# Side-chain edits in a minibinder for a TerB family protein

The starting design is a 65-residue helical minibinder that sits with its first two helices against a TerB family tellurite resistance protein from Bacilli. All structures and binding outcomes described here are computed, not measured.

Target sequence: MKKLTTEQSFEYYLSSLCMLGMHTINLSDEEIEYEIFEELAIDYPAALSPYTRELLVDNDIIDRELSLLSKQLQTKLFELDGGILWKVKALRTTPEWKEVLRLSDEIKGLIHQQWTDEELDYLLGK

Starting binder sequence: MSEEFREKLERVLERAARRYPPEEAERRQAFSLTQYYKLKDPSLSEEEARERAREFIERYRRRKR

Predicted complex (target, then binder):
């Protein structure tokens, strides 16, 4: 069975995190619908999966703390997914979404403490 | 399986088919659905989740005919 490469898995992981953060509140309704409720909604289960997290830990791209936070983010997204808060207005206004957005920013912050932008470009094959 | 979950899996399959060449789309479809099943039921092994994903994909392809 053919698998995603480490590079592809990291791209999936990092791109999903970049879609989500406190900046999301300031996007237009159309941008939130597309980026969160179409793109992220499809990507996050795989991008934040145990398989992806373990692969990235095994390759020293993220540590165990980041892996744990990423699991928490996946779980929180799953708890919201398809529920009454799965909509633009709730994303802008609810404490449940605020915690999700804050957690994504925390994870990205830790990644950027570990890796420079140039190093990230290299890990993404740019 | 809830109707919402089934519809989400179908969207995953359709998105991969639109974005990737056929062989890559198949890999991403299998990978993504496997992770969705494990998220839905954490007690599933990797093999069990993969088998459920395979069965779903097969039934989906039959319905599209």
């Amino acid at each position: 069975m053919k698998k995603l490469t480490t590079e592809q898995s990291f791209e999936y992981y990092l791109s999903s995190l970049c879609m989500l953060g406190m900046h999301t509140i300031n996007l237009s309704d159309e941008e939130i619908e597309y980026e969160i409720f179409e793109e992220l909604a499809i990507d996050y289960p795989a991008a934040l999966s145990p398989y992806t997290r373990e692969l990235l830990v095994d390759n020293d791209i993220i540590d165990r703390e980041l892996s744990l936070l990423s699991k928490q983010l996946q779980t929180k997204l799953f708890e919201l997914d398809g529920g009454i808060l799965w909509k633009v207005k709730a994303l802008r206004t609810t404490p449940e979404w605020k915690e999700v957005l804050r957690l994504s920013d925390e994870i990205k912050g830790l990644i950027h403490q570990q890796w420079t932008d140039e190093e990230l470009d290299y890990l993404l094959g740019k | 399986m809830s109707e919402e979950f089934r519809e989400k899996l179908e969207r995953v399959l359709e998105r991969a088919a639109r974005r990737y060449p056929p062989e890559e789309a198949e890999r991403r479809q299998a990978f993504s659905l496997t992770q969705y099943y494990k998220l839905k039921d954490p007690s599933l092994s990797e093999e069990e989740a993969r088998e459920r994903a395979r069965e779903f994909i097969e039934r989906y392809r039959r319905r599209k005919r």

On binder helix 1, Lys8 forms a salt bridge with target Asp81, Val12 rests on target Ile42, and Arg15 and Arg19 pair with acidic target residues nearby. On helix 2, Arg27 and Phe31 lie against the target's N-terminal region, while Gln35, Tyr36 and Leu39 cover the surface around target Pro45. This design is the first running best.

1. R15L replaces binder Arg15 on helix 1, which forms salt bridges with target Glu39 and Asp43 and leans on target Ile42. Predicted binding is much stronger, and the variant becomes the running best. Leu15 packs against target Glu38 and Ile42, and the pose shifts, bringing binder Phe5 onto target Phe78 and binder Arg19 against target Tyr34 and Glu39. Nonpolar cover for Ile42, together with the new seating, is probably worth more than the lost charge pairs.

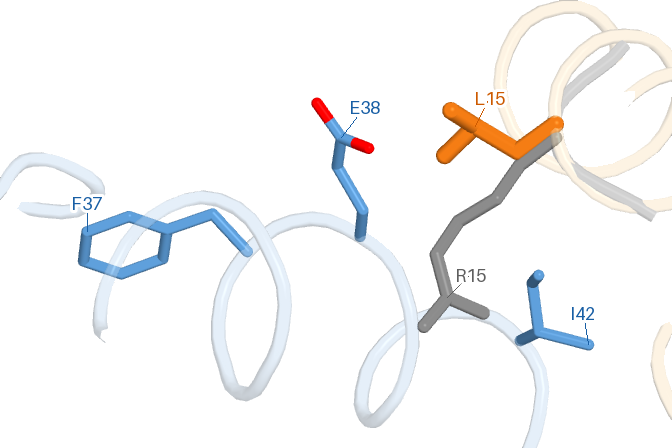
R15L near target Phe37, Glu38 and Ile42, with the old binder laid onto the new pose, the old side chain in gray, the new one in orange and target residues in blue. Throughout, dashed lines are the polar contacts of just the one model drawn; a bond that most other predictions lack is treated as absent in the text.

2. Y36M changes binder Tyr36 on helix 2, which contacts target Tyr44, Pro45, Phe78 and Asp81 and hydrogen-bonds to Asp81 and the backbone of target Ala41. The calculation favors the edit, and it is kept. Met36 retains only the packing against Pro45 and Phe78, but binder Lys8 gains a hydrogen bond to the Phe78 backbone, binder Arg11 pairs with Asp81, and binder Arg19 reaches target Ile42. A flexible nonpolar chain may fit this patch while letting its neighbors settle.

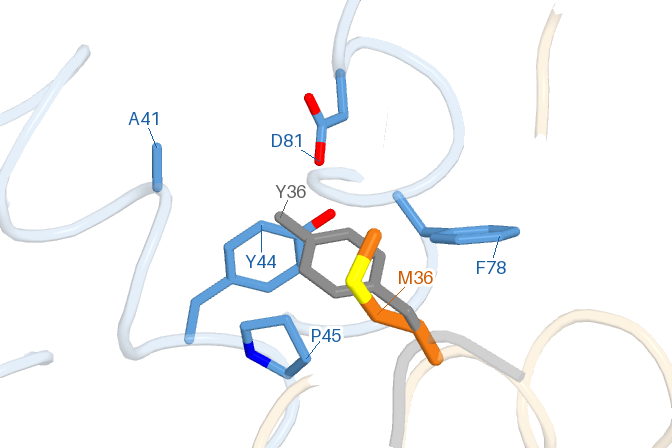
Y36M with target Ala41, Tyr44, Pro45, Phe78 and Asp81.

3. R27M alters binder Arg27, a helix 2 residue lying against target Leu4. Predicted affinity is essentially unchanged, so the running best stands. Met27 only grazes Leu4, and binder Phe31 loses contact with target Ala46 and Tyr51. The charge at position 27 appears to matter little.

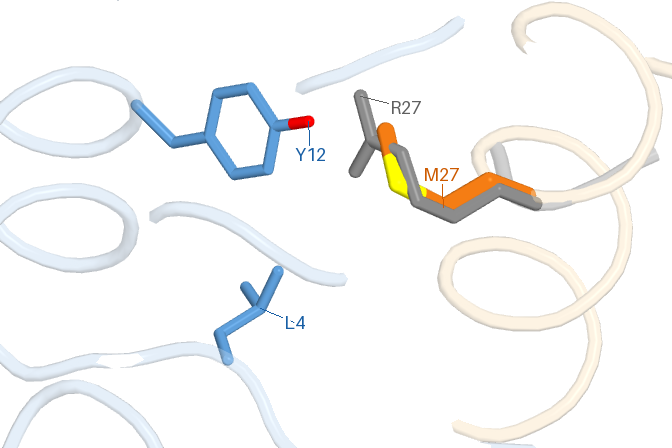
R27M with target Leu4 and Tyr12.

4. A30M lengthens binder Ala30 on helix 2, which makes only glancing contact with target Met1. Predicted binding is weaker, and alanine stays. Met30 does pack against Met1, so the contacts do not explain the loss. One possibility is that ordering a long side chain against a chain terminus costs more than it returns.

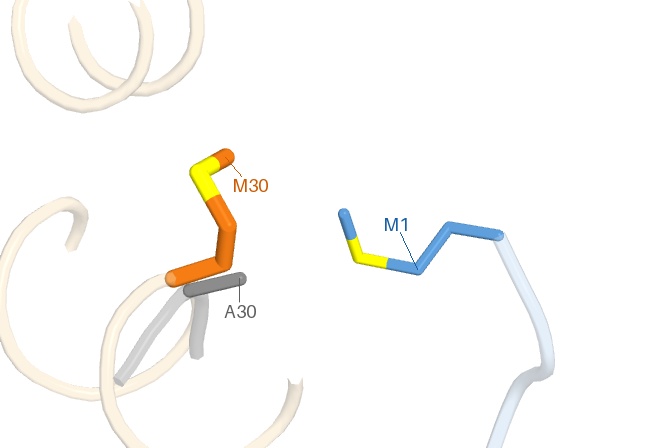
A30M with target Met1.

5. F31Y adds a hydroxyl to binder Phe31 on helix 2, whose ring touches target Leu4, Tyr12, Ala46 and Tyr51. The variant is disfavored by the calculation and is dropped. Tyr31 keeps Leu4 but leaves the others, instead contacting target Met1 and hydrogen-bonding to the backbone of target Lys2. That bond may not repay the cost of taking the hydroxyl out of water.

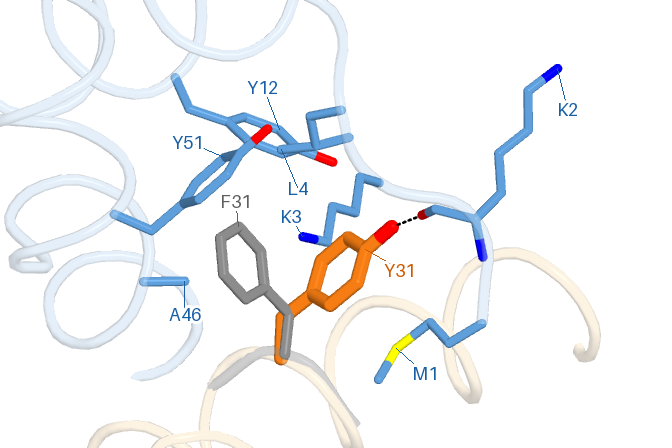
F31Y with target Met1, Lys2, Lys3, Leu4, Tyr12, Ala46 and Tyr51.

6. M36V shortens binder Met36, which spans target Pro45 and Phe78. Predicted affinity is much lower, and methionine is retained. Val36 reaches only Pro45, and binder Phe5, Arg27 and Arg50 lose their respective contacts with target Phe78, Leu4 and Met1. Valine is probably too short to fill the space, and its branching near the backbone also suits a helix less well.

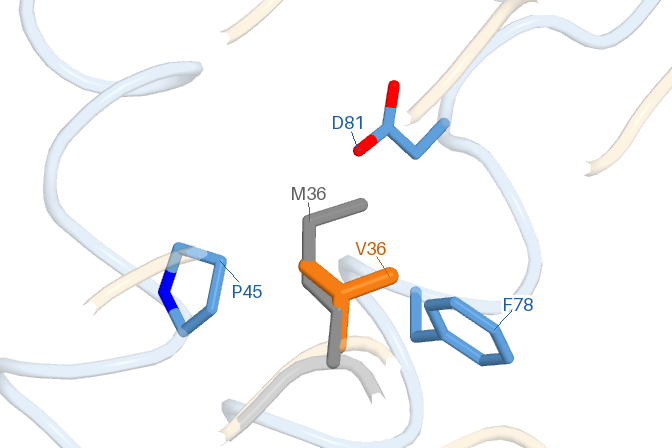
M36V with target Pro45, Phe78 and Asp81.

7. F31L puts an aliphatic side chain in place of binder Phe31, which still sits among target Leu4, Tyr12, Ala46 and Tyr51. Predicted binding is stronger, and the edit joins R15L/Y36M in the running best. Leu31 packs against target Met1 and Leu4, and binder Ala30 closes on Met1, while binder Arg19 and Arg27 come away from target Ile42 and Leu4, respectively. Tyrosine has the same packing partners with the opposite outcome, which suggests that a compact, wholly nonpolar residue fits best here.

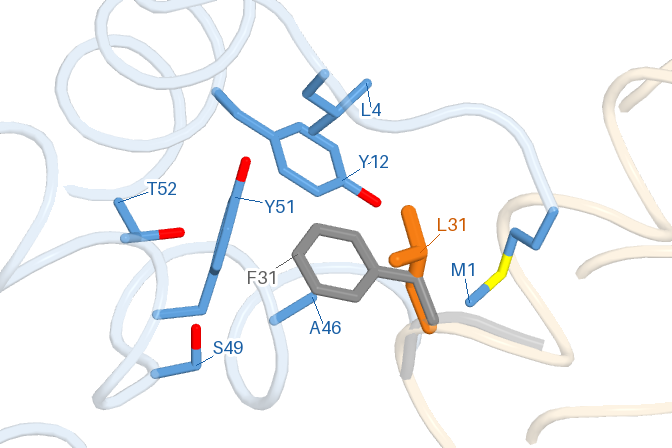
F31L with target Met1, Leu4, Tyr12, Ala46, Ser49, Tyr51 and Thr52.

8. E46Y replaces binder Glu46, a helix 3 residue with no consistent target contact. The calculation disfavors this edit, and it is not carried forward. Tyr46 merely brushes target Met1, and the contacts offer no clear reason for the result.

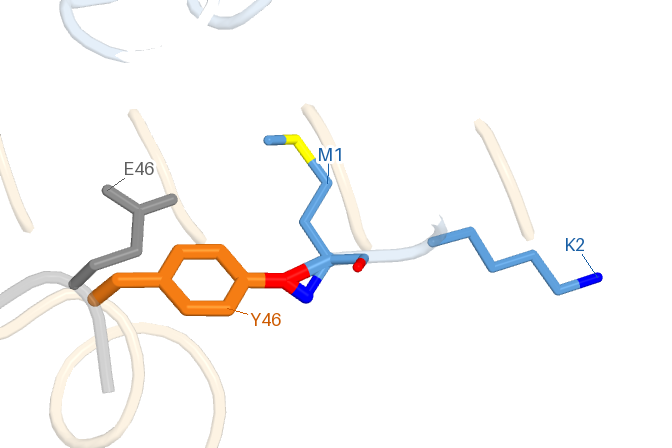
E46Y with target Met1 and Lys2.

9. L15R restores the original arginine where binder Leu15 lies against target Glu38 and Ile42. Predicted binding is much weaker, so leucine remains. Arg15 keeps both packing partners and adds a salt bridge to Glu38 and a hydrogen bond to the backbone of target Phe37. However, the pose shifts, binder Arg19 loses its own bridge to Glu38, and binder Lys8 and Ala30 no longer pack against target Asp81 and Met1, respectively. As the first variant also suggests, arginine seems to make its polar contacts at the expense of the overall fit.

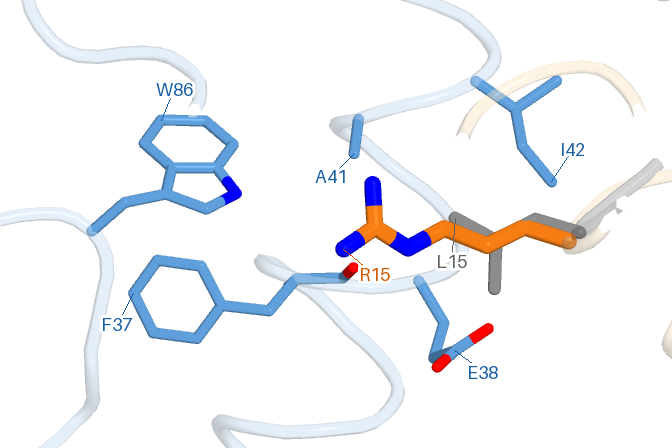
L15R with target Phe37, Glu38, Ala41, Ile42 and Trp86.

10. R54E reverses the charge of binder Arg54 on helix 3, which has no lasting contact with the target. Predicted affinity stays about level, and the edit is set aside. Glu54 is equally unengaged, and although binder Arg19 loses its salt bridge to target Glu38, that loss has no evident cost here.

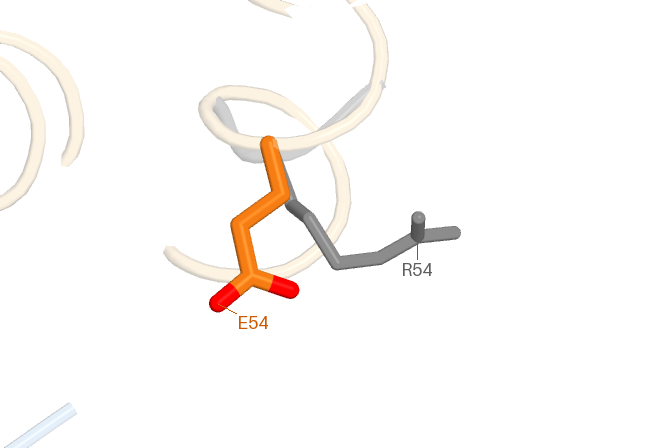
R54E, with no target residue close enough to be drawn.

11. R59A trims binder Arg59, another helix 3 residue outside the interface. The calculation shows no clear preference, leaving the running best as it is. Ala59 also stays clear of the target, and a new hydrogen bond between binder Tyr20 and target Glu39 brings no apparent benefit.

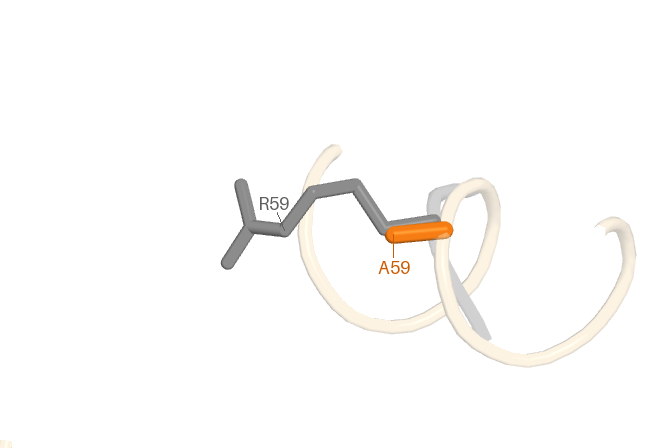
R59A, with no target residue near enough to appear.

12. E47D shortens binder Glu47 on helix 3, which has no regular partner on the target. Predicted binding is about the same, and glutamate stays. Asp47 finds no partner either, as might be expected when the charge is preserved at a site away from the interface.

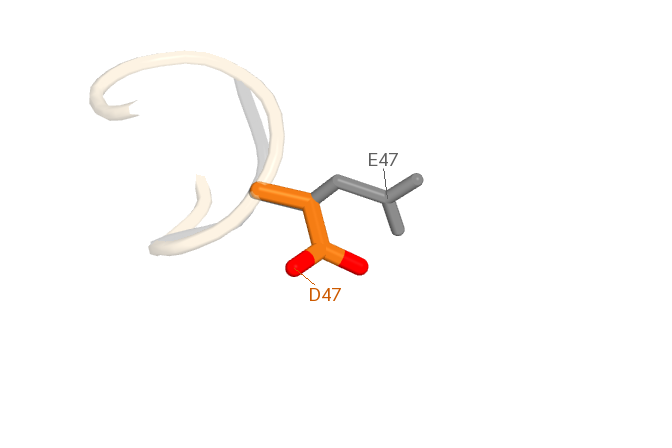
E47D, with no target residue within drawing range.

13. F5L exchanges binder Phe5, which meets target Phe78 near the start of helix 1. Predicted affinity hardly moves, and the edit is not adopted. Leu5 scarcely reaches Phe78, but binder Lys8 now packs against that ring and may make up the difference.

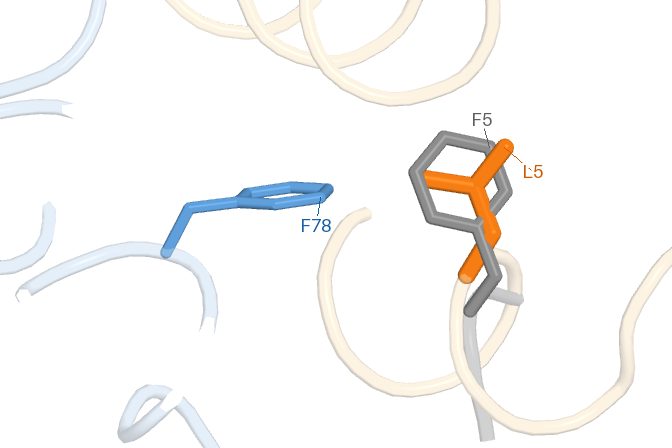
F5L with target Phe78.

14. R28W replaces binder Arg28 on helix 2, which lies along target Ile42 and forms a salt bridge with target Asp43. The variant is strongly disfavored by the calculation, and arginine is kept. Trp28 packs against target Tyr12, Ile42 and Asp43, and binder Arg19 and Ser32 gain packing with target Ile42 and Pro45, respectively. The Asp43 bridge is gone, as are the bridge from binder Arg19 to target Glu38 and the contact of binder Ala30 with target Met1. A likely cause is that the bulky ring covers a carboxylate while removing its charge partner.

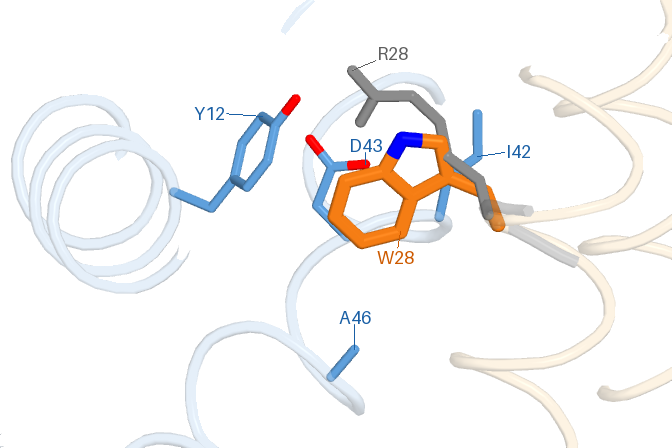
R28W with target Tyr12, Ile42, Asp43 and Ala46.

15. Q35W enlarges binder Gln35 on helix 2, which touches target Pro45, Ala46 and Ser49. Predicted binding is neither clearly stronger nor weaker, so glutamine remains. Trp35 keeps those contacts and extends to target Pro50 and Tyr51. Target Lys3 gains a salt bridge with binder Glu46 but also lies near the like charge of binder Arg50, and binder Ala30 parts from target Met1. These gains and losses may cancel.

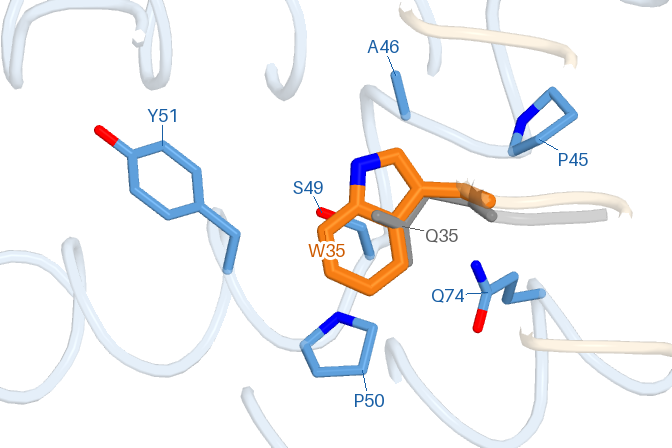
Q35W with target Pro45, Ala46, Ser49, Pro50, Tyr51 and Gln74.

16. L39F substitutes a ring for binder Leu39 on helix 2, which rests on target Gln74 and Phe78. Predicted affinity is lower, and the edit is dropped. Phe39 adds contact with target Thr75, and binder Arg19 meets target Ile42. Meanwhile binder Lys8 moves its packing from target Asp81 to Phe78, and binder Leu31 loses target Met1. The larger side chain may disturb how the rest of the binder sits.

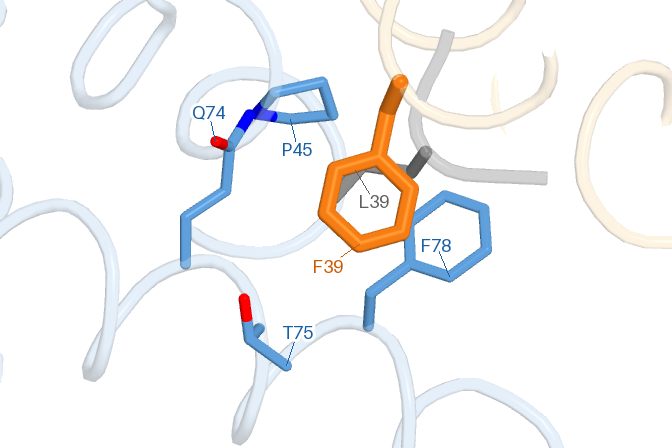
L39F with target Pro45, Gln74, Thr75 and Phe78.

The best design overall is R15L/F31L/Y36M. Its predicted binding is much stronger than that of the starting design, and its interface is modelled with confidence.

Final binder sequence: MSEEFREKLERVLELAARRYPPEEAERRQALSLTQMYKLKDPSLSEEEARERAREFIERYRRRKR

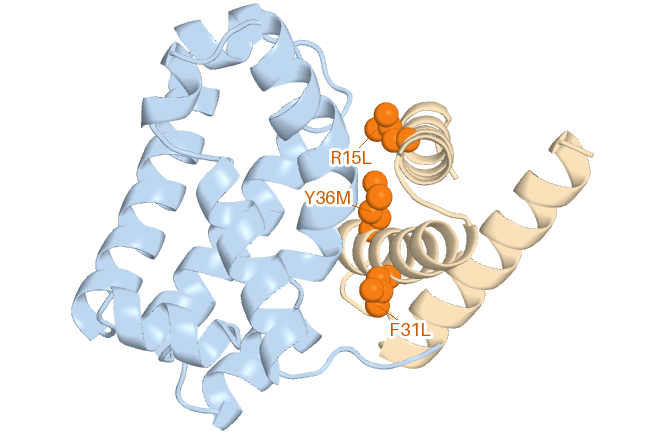
The final complex, with the target in pale blue, the binder in pale orange and the R15L/F31L/Y36M side chains as orange spheres.

Against this target, the predictions favor medium-sized nonpolar side chains on binder helices 1 and 2. Leu15 covers target Glu38 and Ile42, Leu31 meets target Met1 and Leu4, Met36 lies on target Pro45, and Leu39 rests on target Gln74 and Phe78. Around them, the favored design keeps basic residues: Arg28 paired with target Asp43, Arg19 with target Glu38 and Glu39, and Lys8 bonded to the target backbone at Phe78 and Asp81. Binder positions 5, 27, 35, 47, 54 and 59 each tolerate the one edit tried.

The predictions argue most strongly against arginine at binder position 15, valine at 36 and tryptophan at 28. They also disfavor aromatic rings at 31, 36, 39 and 46, and methionine at 30. Added bulk or extra contacts do not by themselves raise predicted affinity, which appears to depend on nonpolar side chains that fit their sites and on keeping a charge partner for target Asp43.